# Substitutions in a minibinder against a DUF6795 protein

The starting design is a 65-residue minibinder that lays two helices against a DUF6795 domain-containing protein from Alteromonadales. Helix 2 lies across the target's strands, while helix 1 reaches an acidic loop. Every structure and binding verdict here comes from computation, not experiment.

Target sequence: MLGMLRKKYTVELCPEVKGQLTINGLPVKNQVVERSLTYGDEEYTDSAITDSNGHFSFNNKQLQSHFPGNILHEPIVRQAIYVDYKDDNYLLWHAYQDGTEPAVEFEQMLERIVAELTTPEKEFRIPSQTIDGKSYKIYSICNW

Starting design: QEESEAERYLRKYRRYLRLYRKYYREFERSPSSGDSEQAEHDLQLAEFYLRRAQRAYREYLRRRQ

Predicted complex (target, then binder):
Amino acid sequence: MLGMLRKKYTVELCPEVKGQLTINGLPVKNQVVERSLTYGDEEYTDSAITDSNGHFSFNNKQLQSHFPGNILHEPIVRQAIYVDYKDDNYLLWHAYQDGTEPAVEFEQMLERIVAELTTPEKEFRIPSQTIDGKSYKIYSICNW
Amino acid sequence: QEESEAERYLRKYRRYLRLYRKYYREFERSPSSGDSEQAEHDLQLAEFYLRRAQRAYREYLRRRQ
Repeated sequence: MLGMLRKKYTVELCPEVKGQLTINGLPVKNQVVERSLTYGDEEYTDSAITDSNGHFSFNNKQLQSHFPGNILHEPIVRQAIYVDYKDDNYLLWHAYQDGTEPAVEFEQMLERIVAELTTPEKEFRIPSQTIDGKSYKIYSICNW
Repeated sequence: QEESEAERYLRKYRRYLRLYRKYYREFERSPSSGDSEQAEHDLQLAEFYLRRAQRAYREYLRRRQ
């Protein structure tokens, strides 16, 4: 014990991700897809590899943390999913999760990533279904 | 003509550095009365790519003869 209450909280840094990579409508096979999640000045990384149909997935990522017990802590998770394909970088997802659990909108969007690599990156502004006046900003080449 | 592993990381470094400069330039171009939320996002993306550039450069140095 560090001389303070040491309650641990479950923090879900990112929900399950399911997606497909294509280029000109054709599957991008055997391609590494990378995920980078940042919380509390720590970065957590993992990767997936696309199959013969260009499909990939990531399990949800959870951890135990004392940070939510700190009243000065802002529970923000930076989420990035990206691909380095040949000579370019393609951003499938860049967003900030506000809180210790993904918004339902994030869960819905991330289970259905459709990434055509010829599509330019754009900004999505997604209104919260549950919190008045709140919107989520997402940068992505994907469509929903 | 196969590219060495060190050369691949140097090319990665240059690519990430270009992306860092892109988003940092967008951050700098934000109007003083403009969207501070947009400026913050551009700065955050710039930081994301800078970190990747630094990692790629360290890998290049490690694999260089």

Each variant is made from, and compared with, the best design so far, called the working design.

## Q44N/F48T

On the binder's helix 2, Gln44 hydrogen-bonds to the target's Tyr96, and Phe48 rests on its Arg78, Ala80 and Tyr82. Is Q44N/F48T predicted to weaken or strengthen binding?

It weakens predicted binding greatly, and no reliable pose emerges. Both replacements are shorter and may leave the strands poorly covered.

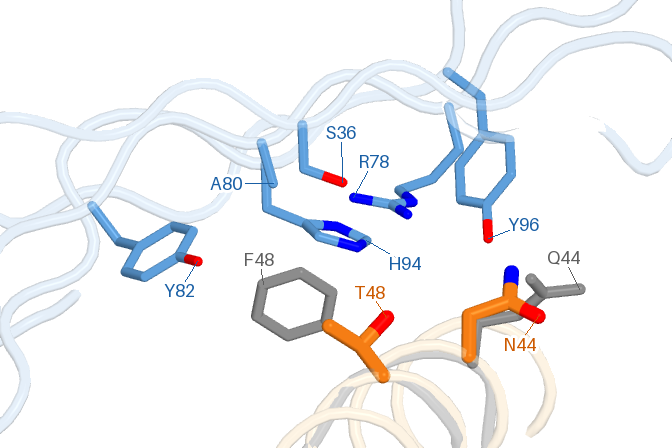
F48T and Q44N overlaid on the earlier pose near Arg78, Tyr82 and Tyr96, with old side chains gray, new ones orange and target residues blue. Dashes in these pictures mark polar contacts in a single prediction; the description keeps to bonds found in a majority of the models.

## R11F/K12E

On helix 1, the binder's Arg11 forms a salt bridge with the target's Asp87, while Lys12 grazes its Asp84. Does R11F/K12E tighten or loosen the modelled complex?

It loosens it severely, leaving the placement uncertain. Removing positive charges and adding a negative one probably suits this acidic patch badly.

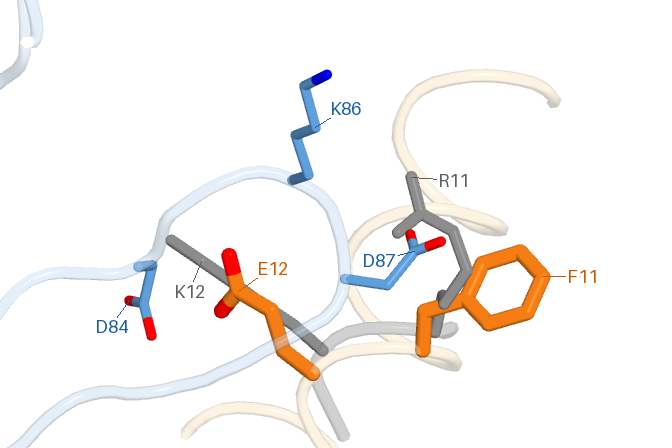
R11F and K12E beside the target's Asp84, Lys86 and Asp87.

## H41F/F48L

The binder's His41 lies against the target's Lys137 and Tyr139, and Phe48 covers its Arg78, Ala80 and Tyr82. How would you describe the expected impact of H41F/F48L?

Most likely negative, with no dependable pose. Phenylalanine lacks histidine's polar nitrogens and leucine offers less surface than a ring, but their effects cannot be separated.

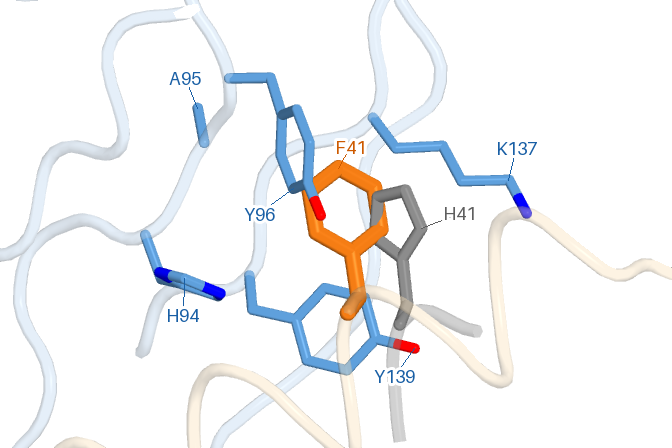
H41F near the target's His94, Tyr96, Lys137 and Tyr139.

## R11E/Y16I

The binder's Arg11 pairs with the target's Asp87, and Tyr16 hydrogen-bonds to its Asp84. If you were considering ordering R11E/Y16I, should you expect better or worse binding?

Worse, and the model cannot place it with confidence. Glutamate may repel the acidic loop, and isoleucine has no hydroxyl to offer Asp84.

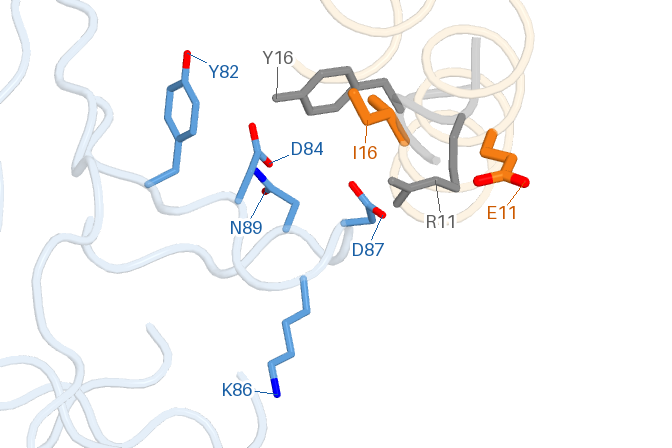
Y16I and R11E near the target's Tyr82, Asp84 and Asp87.

## Q38N/Q44F/F48L/Y49F

Along helix 2, the binder's Gln38, Gln44 and Tyr49 hydrogen-bond to the target's Tyr139, Tyr96 and Asn89 respectively, while Phe48 sits over its Arg78, Ala80 and Tyr82. Do these four substitutions weaken or strengthen predicted binding?

They strengthen it greatly, and this becomes the working design. Asn38 bonds to both Lys137 and Tyr139. Phe44 settles on Thr38, Arg78 and His94, Phe49 lies against Tyr82 and Asn89, and Leu48 makes only glancing contact. The binder's His41 also gains a hydrogen bond to His94.

A ring at 44 plausibly takes over covering Arg78 from the ring at 48, which could explain why F48L fares differently here than alongside H41F. No single substitution can claim the gain.

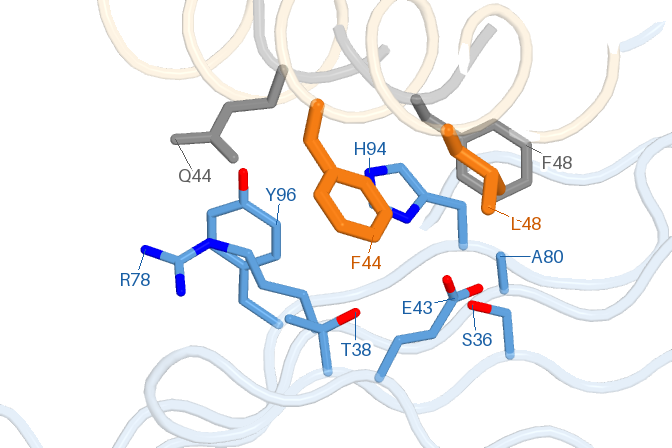
F48L and Q44F near the target's Thr38, Arg78, Ala80 and His94.

## Y16F/E37F/F44Y/F49E

The binder's Tyr16 bonds to the target's Asp84, and Glu37 pairs with its Lys137. Phe44 covers the target's Thr38, Arg78 and His94, and Phe49 its Tyr82 and Asn89. In the model, does this set tighten or loosen the complex?

It loosens it greatly, and the binder adopts a different pose. Phe16 now meets Tyr96, Tyr44 only brushes Tyr139, and Phe37 and Glu49 find no lasting partner. Losing polar pairings while putting a charge at a packing position may undo the original fit.

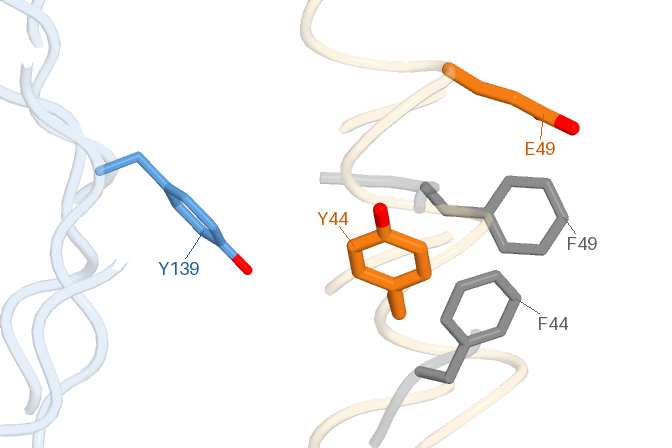
F44Y and F49E, with the old binder overlaid on the new pose and the target's Tyr139 drawn.

## R15I/D42N

The binder's Arg15 forms salt bridges with the target's Asp84 and Asp87 and leans on its Asp87 and Asp88. Asp42, on helix 2, has no steady contact. What impact would you predict for R15I/D42N?

Probably positive, and both are carried forward. Ile15 still lies against Asp87 and Asp88, while Asn42 remains unengaged. Nearby, the binder's Lys12 now pairs with Asp84, Arg18 pairs with Asp88, and Arg11 bonds to the backbone of Lys86. A compact side chain may let these neighbors serve the loop better, though D42N could also contribute.

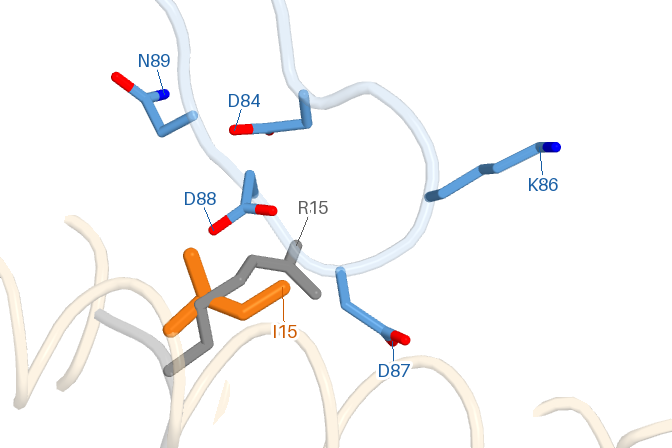
R15I beside the target's Asp84, Asp87 and Asp88.

## H41V/F44L

The binder's His41 bonds to the target's His94 and nestles against its Tyr96 and Tyr139. Phe44 covers the target's Thr38, Arg78 and His94. Would an order for H41V/F44L be expected to deliver better or worse binding?

Much worse, with no trustworthy pose. Small aliphatic groups probably cannot replace the broad ring contacts, and valine's side chain cannot hydrogen-bond.

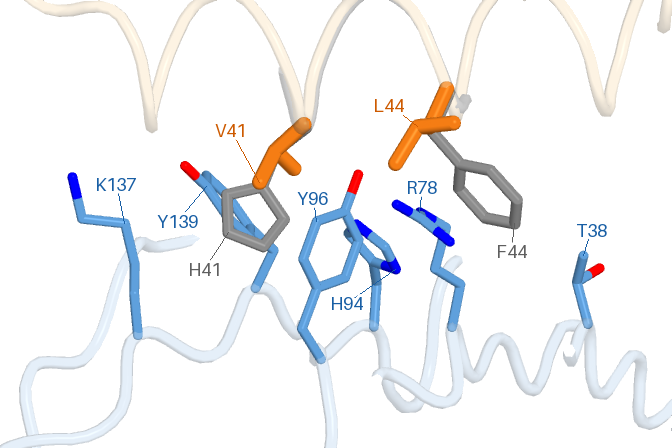
H41V and F44L overlaid on the earlier pose near the target's Arg78, His94 and Tyr139.

## L19A/E40S

On helix 1, the binder's Leu19 touches the target's Asn89. On helix 2, Glu40 bonds through its backbone to the target's Tyr96. Does L19A/E40S weaken or strengthen computed binding?

It strengthens it, and the working design takes both. Ser40 keeps the backbone bond and adds a side-chain bond to Tyr96. Ala19 hardly reaches Asn89, but the binder's Ile15 gains contact with Asp84 and Asn89, and Tyr16 with Tyr82. Less bulk may let helix 1 seat more closely, although neither substitution is tested alone.

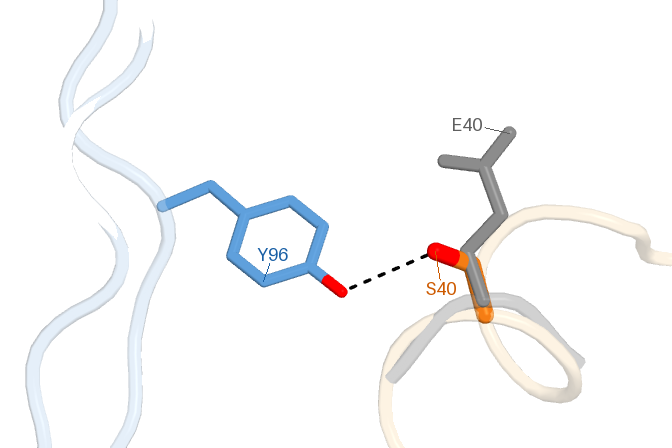
E40S beside the target's Tyr96.

## K22I/F44V/F49M/R51Y

The binder's Lys22 and Arg51 form salt bridges with the target's Glu121 and Glu43 respectively. Phe44 rests on the target's Thr38, Arg78 and His94, and Phe49 on its Tyr82 and Asn89. Is the modelled complex tighter or looser with these substitutions?

Far looser, and no clear pose is found. Charge pairing and aromatic packing are removed together, so either loss could be responsible.

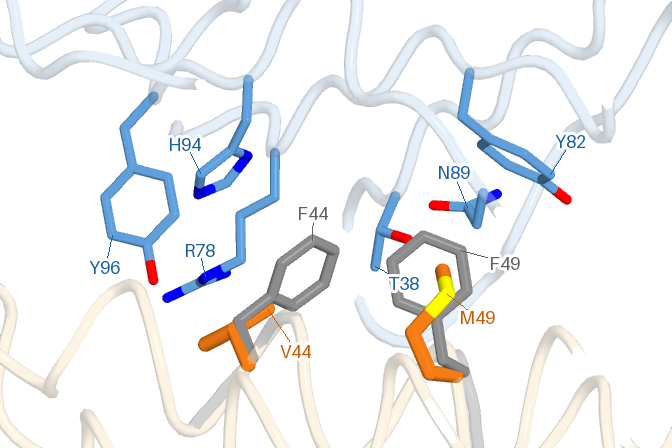
F44V and F49M overlaid on the earlier pose near the target's Arg78, Tyr82 and His94.

## R11L/Y16I/E37Q/F49M

The binder's Arg11 bonds to the backbone of the target's Lys86, Tyr16 engages its Tyr82 and Asp84, Glu37 touches its Lys137, and Phe49 meets its Tyr82 and Asn89. How is this combination likely to affect binding?

Very negatively in the prediction, which yields no settled pose. Leu11 and Ile16 lack side-chain hydrogen-bond donors, and both rings beside Tyr82 are gone, which may leave that region poorly held.

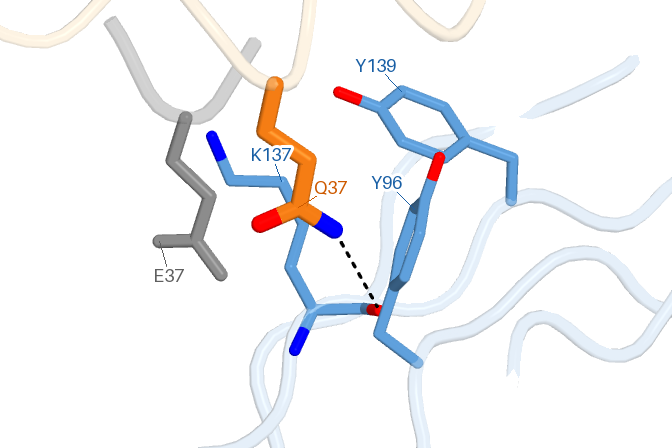
E37Q near the target's Tyr96, Lys137 and Tyr139.

## H41N/R62K

The binder's His41 bonds to the target's His94 and also contacts its Tyr96 and Tyr139. Arg62, late in helix 2, has no regular partner. Weighing an order for H41N/R62K, would you expect better or worse binding?

About the same, so the working design stands. Asn41 bonds to His94 and Arg78 and still touches Tyr139, while Lys62 stays free. The binder's Ser40 trades its bonds with Tyr96 for one with Arg78. Position 41 seems to need polarity more than a ring.

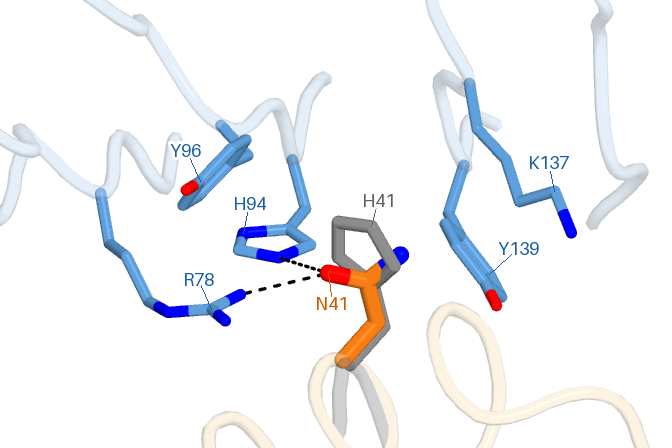
H41N among the target's Arg78, His94, Tyr96 and Tyr139.

## N38F/L45D

The binder's Asn38 hydrogen-bonds to the target's Lys137 and Tyr139, and Leu45 sits against its Leu91 and His94. Should N38F/L45D weaken or strengthen binding in the model?

It weakens it sharply, and the pose becomes unreliable. Phenylalanine cannot keep those bonds, and burying aspartate beside Leu91 is probably costly.

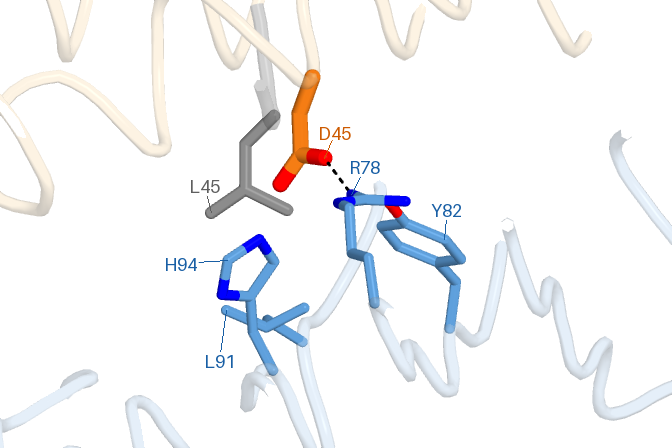
L45D near the target's Leu91 and His94.

## R18K/S40A

The binder's Arg18 pairs with the target's Asp88 and bonds to the backbone of its Asp87. Ser40 holds the target's Tyr96 through both backbone and side chain. Does R18K/S40A tighten or loosen the computed complex?

Neither; it is essentially unchanged, and the variant is not adopted. Lys18 reproduces arginine's interactions, Ala40 keeps the backbone bond, and the binder's Ala19 gains contact with Asn89. The serine hydroxyl appears dispensable, so it may not explain the gain from L19A/E40S.

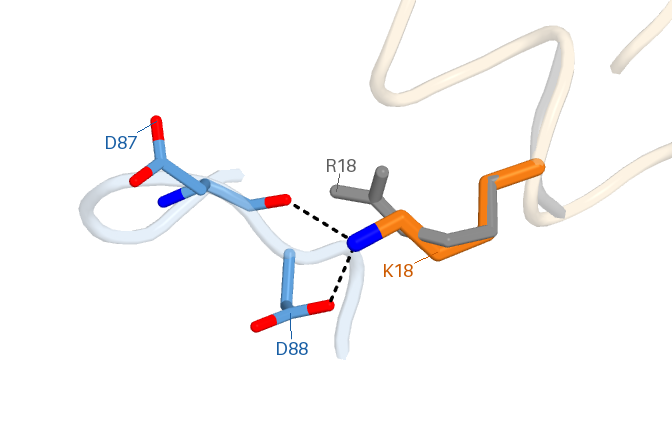
R18K beside the target's Asp87 and Asp88.

## L45V/L48Y

The binder's Leu45 contacts the target's Leu91 and His94, and Leu48 touches its Ser36. What is the predicted impact of L45V/L48Y?

Strongly negative, most likely, with no convincing pose. Valine may fall short of Leu91 and favors helices less, while tyrosine may crowd a surface already occupied by the binder's Phe44.

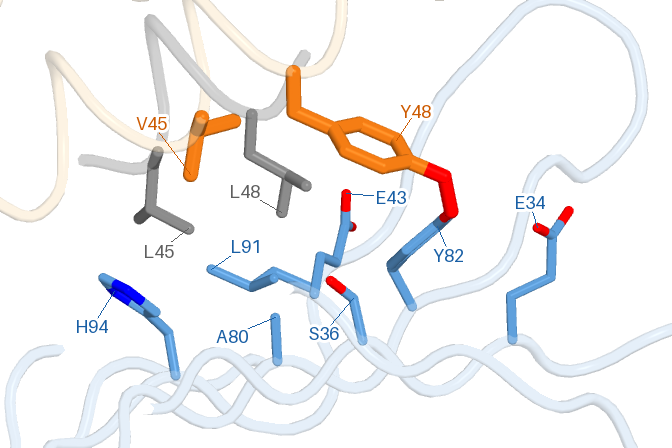
L48Y and L45V near the target's Ser36, Tyr82, Leu91 and His94.

## F44N/F49A

The binder's Phe44 spans the target's Thr38, Arg78 and His94, and Phe49 lies on its Tyr82 and Asn89. Before ordering F44N/F49A, would you predict better or worse binding?

Worse; predicted binding drops. Asn44 hydrogen-bonds to Arg78 and Tyr96, but Ala49 loses steady contact, and the binder's Asn38 lets go of Lys137. The new polar bonds apparently fail to repay the lost aromatic surface.

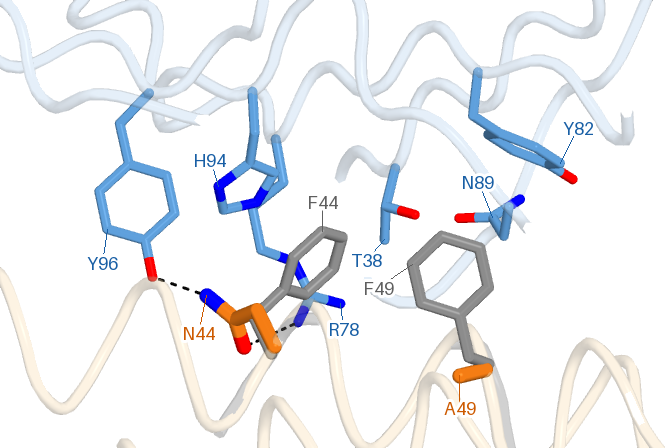
F44N and F49A near the target's Arg78, Tyr82, Asn89 and Tyr96.

## A19R/E37D/L45K/L48F

The binder's Ala19 skims the target's Asn89, Glu37 touches its Lys137, Leu45 rests on its Leu91 and His94, and Leu48 meets its Ser36. Is this set expected to weaken or strengthen binding?

It weakens predicted binding greatly, and the pose shifts. Arg19 pairs with Asp88, Asp37 with Lys137 and Lys45 with Glu121, while Phe48 lands on Tyr82 and Asn89. The binder's Lys12 and Ile15 both lose Asp84. The added salt bridges seem not to compensate for the displaced packing, including that on Leu91.

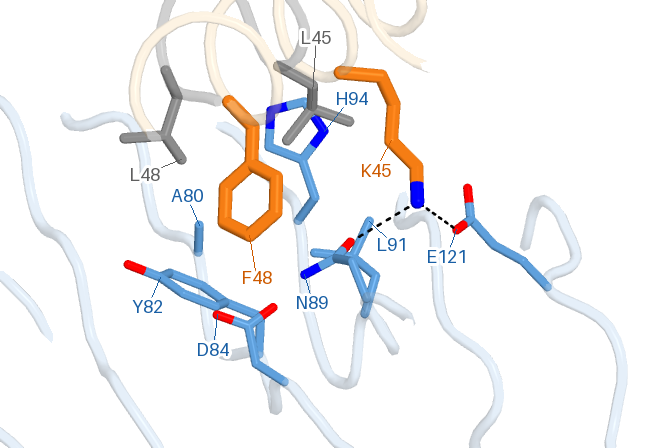
L48F and L45K near the target's Tyr82, Asn89, Leu91 and Glu121.

## The resulting design

The best design overall carries R15I/L19A/Q38N/E40S/D42N/Q44F/F48L/Y49F. It is predicted to bind far better than the starting design, with a confidently modelled interface.

Its sequence: QEESEAERYLRKYRIYLRAYRKYYREFERSPSSGDSENASHNLFLAELFLRRAQRAYREYLRRRQ

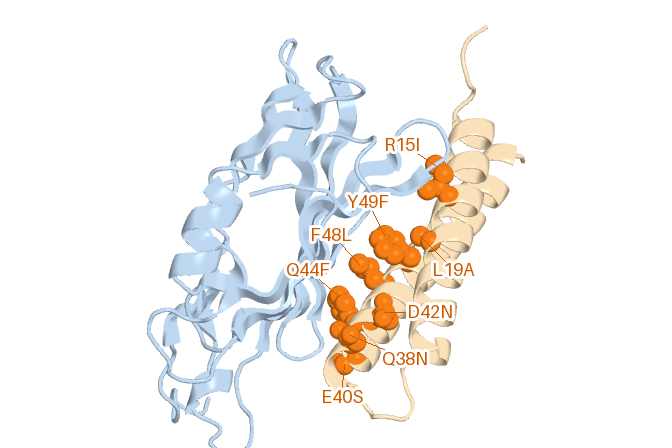
The whole final complex, with the target pale blue, the binder pale orange and side chains that differ from the start as orange spheres.

## What this target wants from a binder

The predictions favor a hydrophobic center on helix 2: Phe44 over the target's Thr38, Arg78 and His94, Leu45 against its Leu91, and Phe49 on its Tyr82 and Asn89, with leucine alongside at 48. Polar binder residues border this patch, with Asn38 reaching the target's Lys137 and Tyr139, and histidine or asparagine at 41 bonding to its His94. Serine and alanine serve about equally at 40.

On helix 1, the predictions favor Arg11, Lys12 and either arginine or lysine at 18 around the acidic loop, with Tyr16 bonding to the target's Asp84 and compact residues at 15 and 19. At the edges, the binder's Lys22 pairs with the target's Glu121, and Arg51 and Arg52 with its Glu43.

The computed results argue against acids at binder positions 11 and 12, charges at 45 or 49, nonpolar residues at 41, and giving up the phenylalanines at 44 and 49. Because every variant combines substitutions, these preferences for individual positions remain inferences.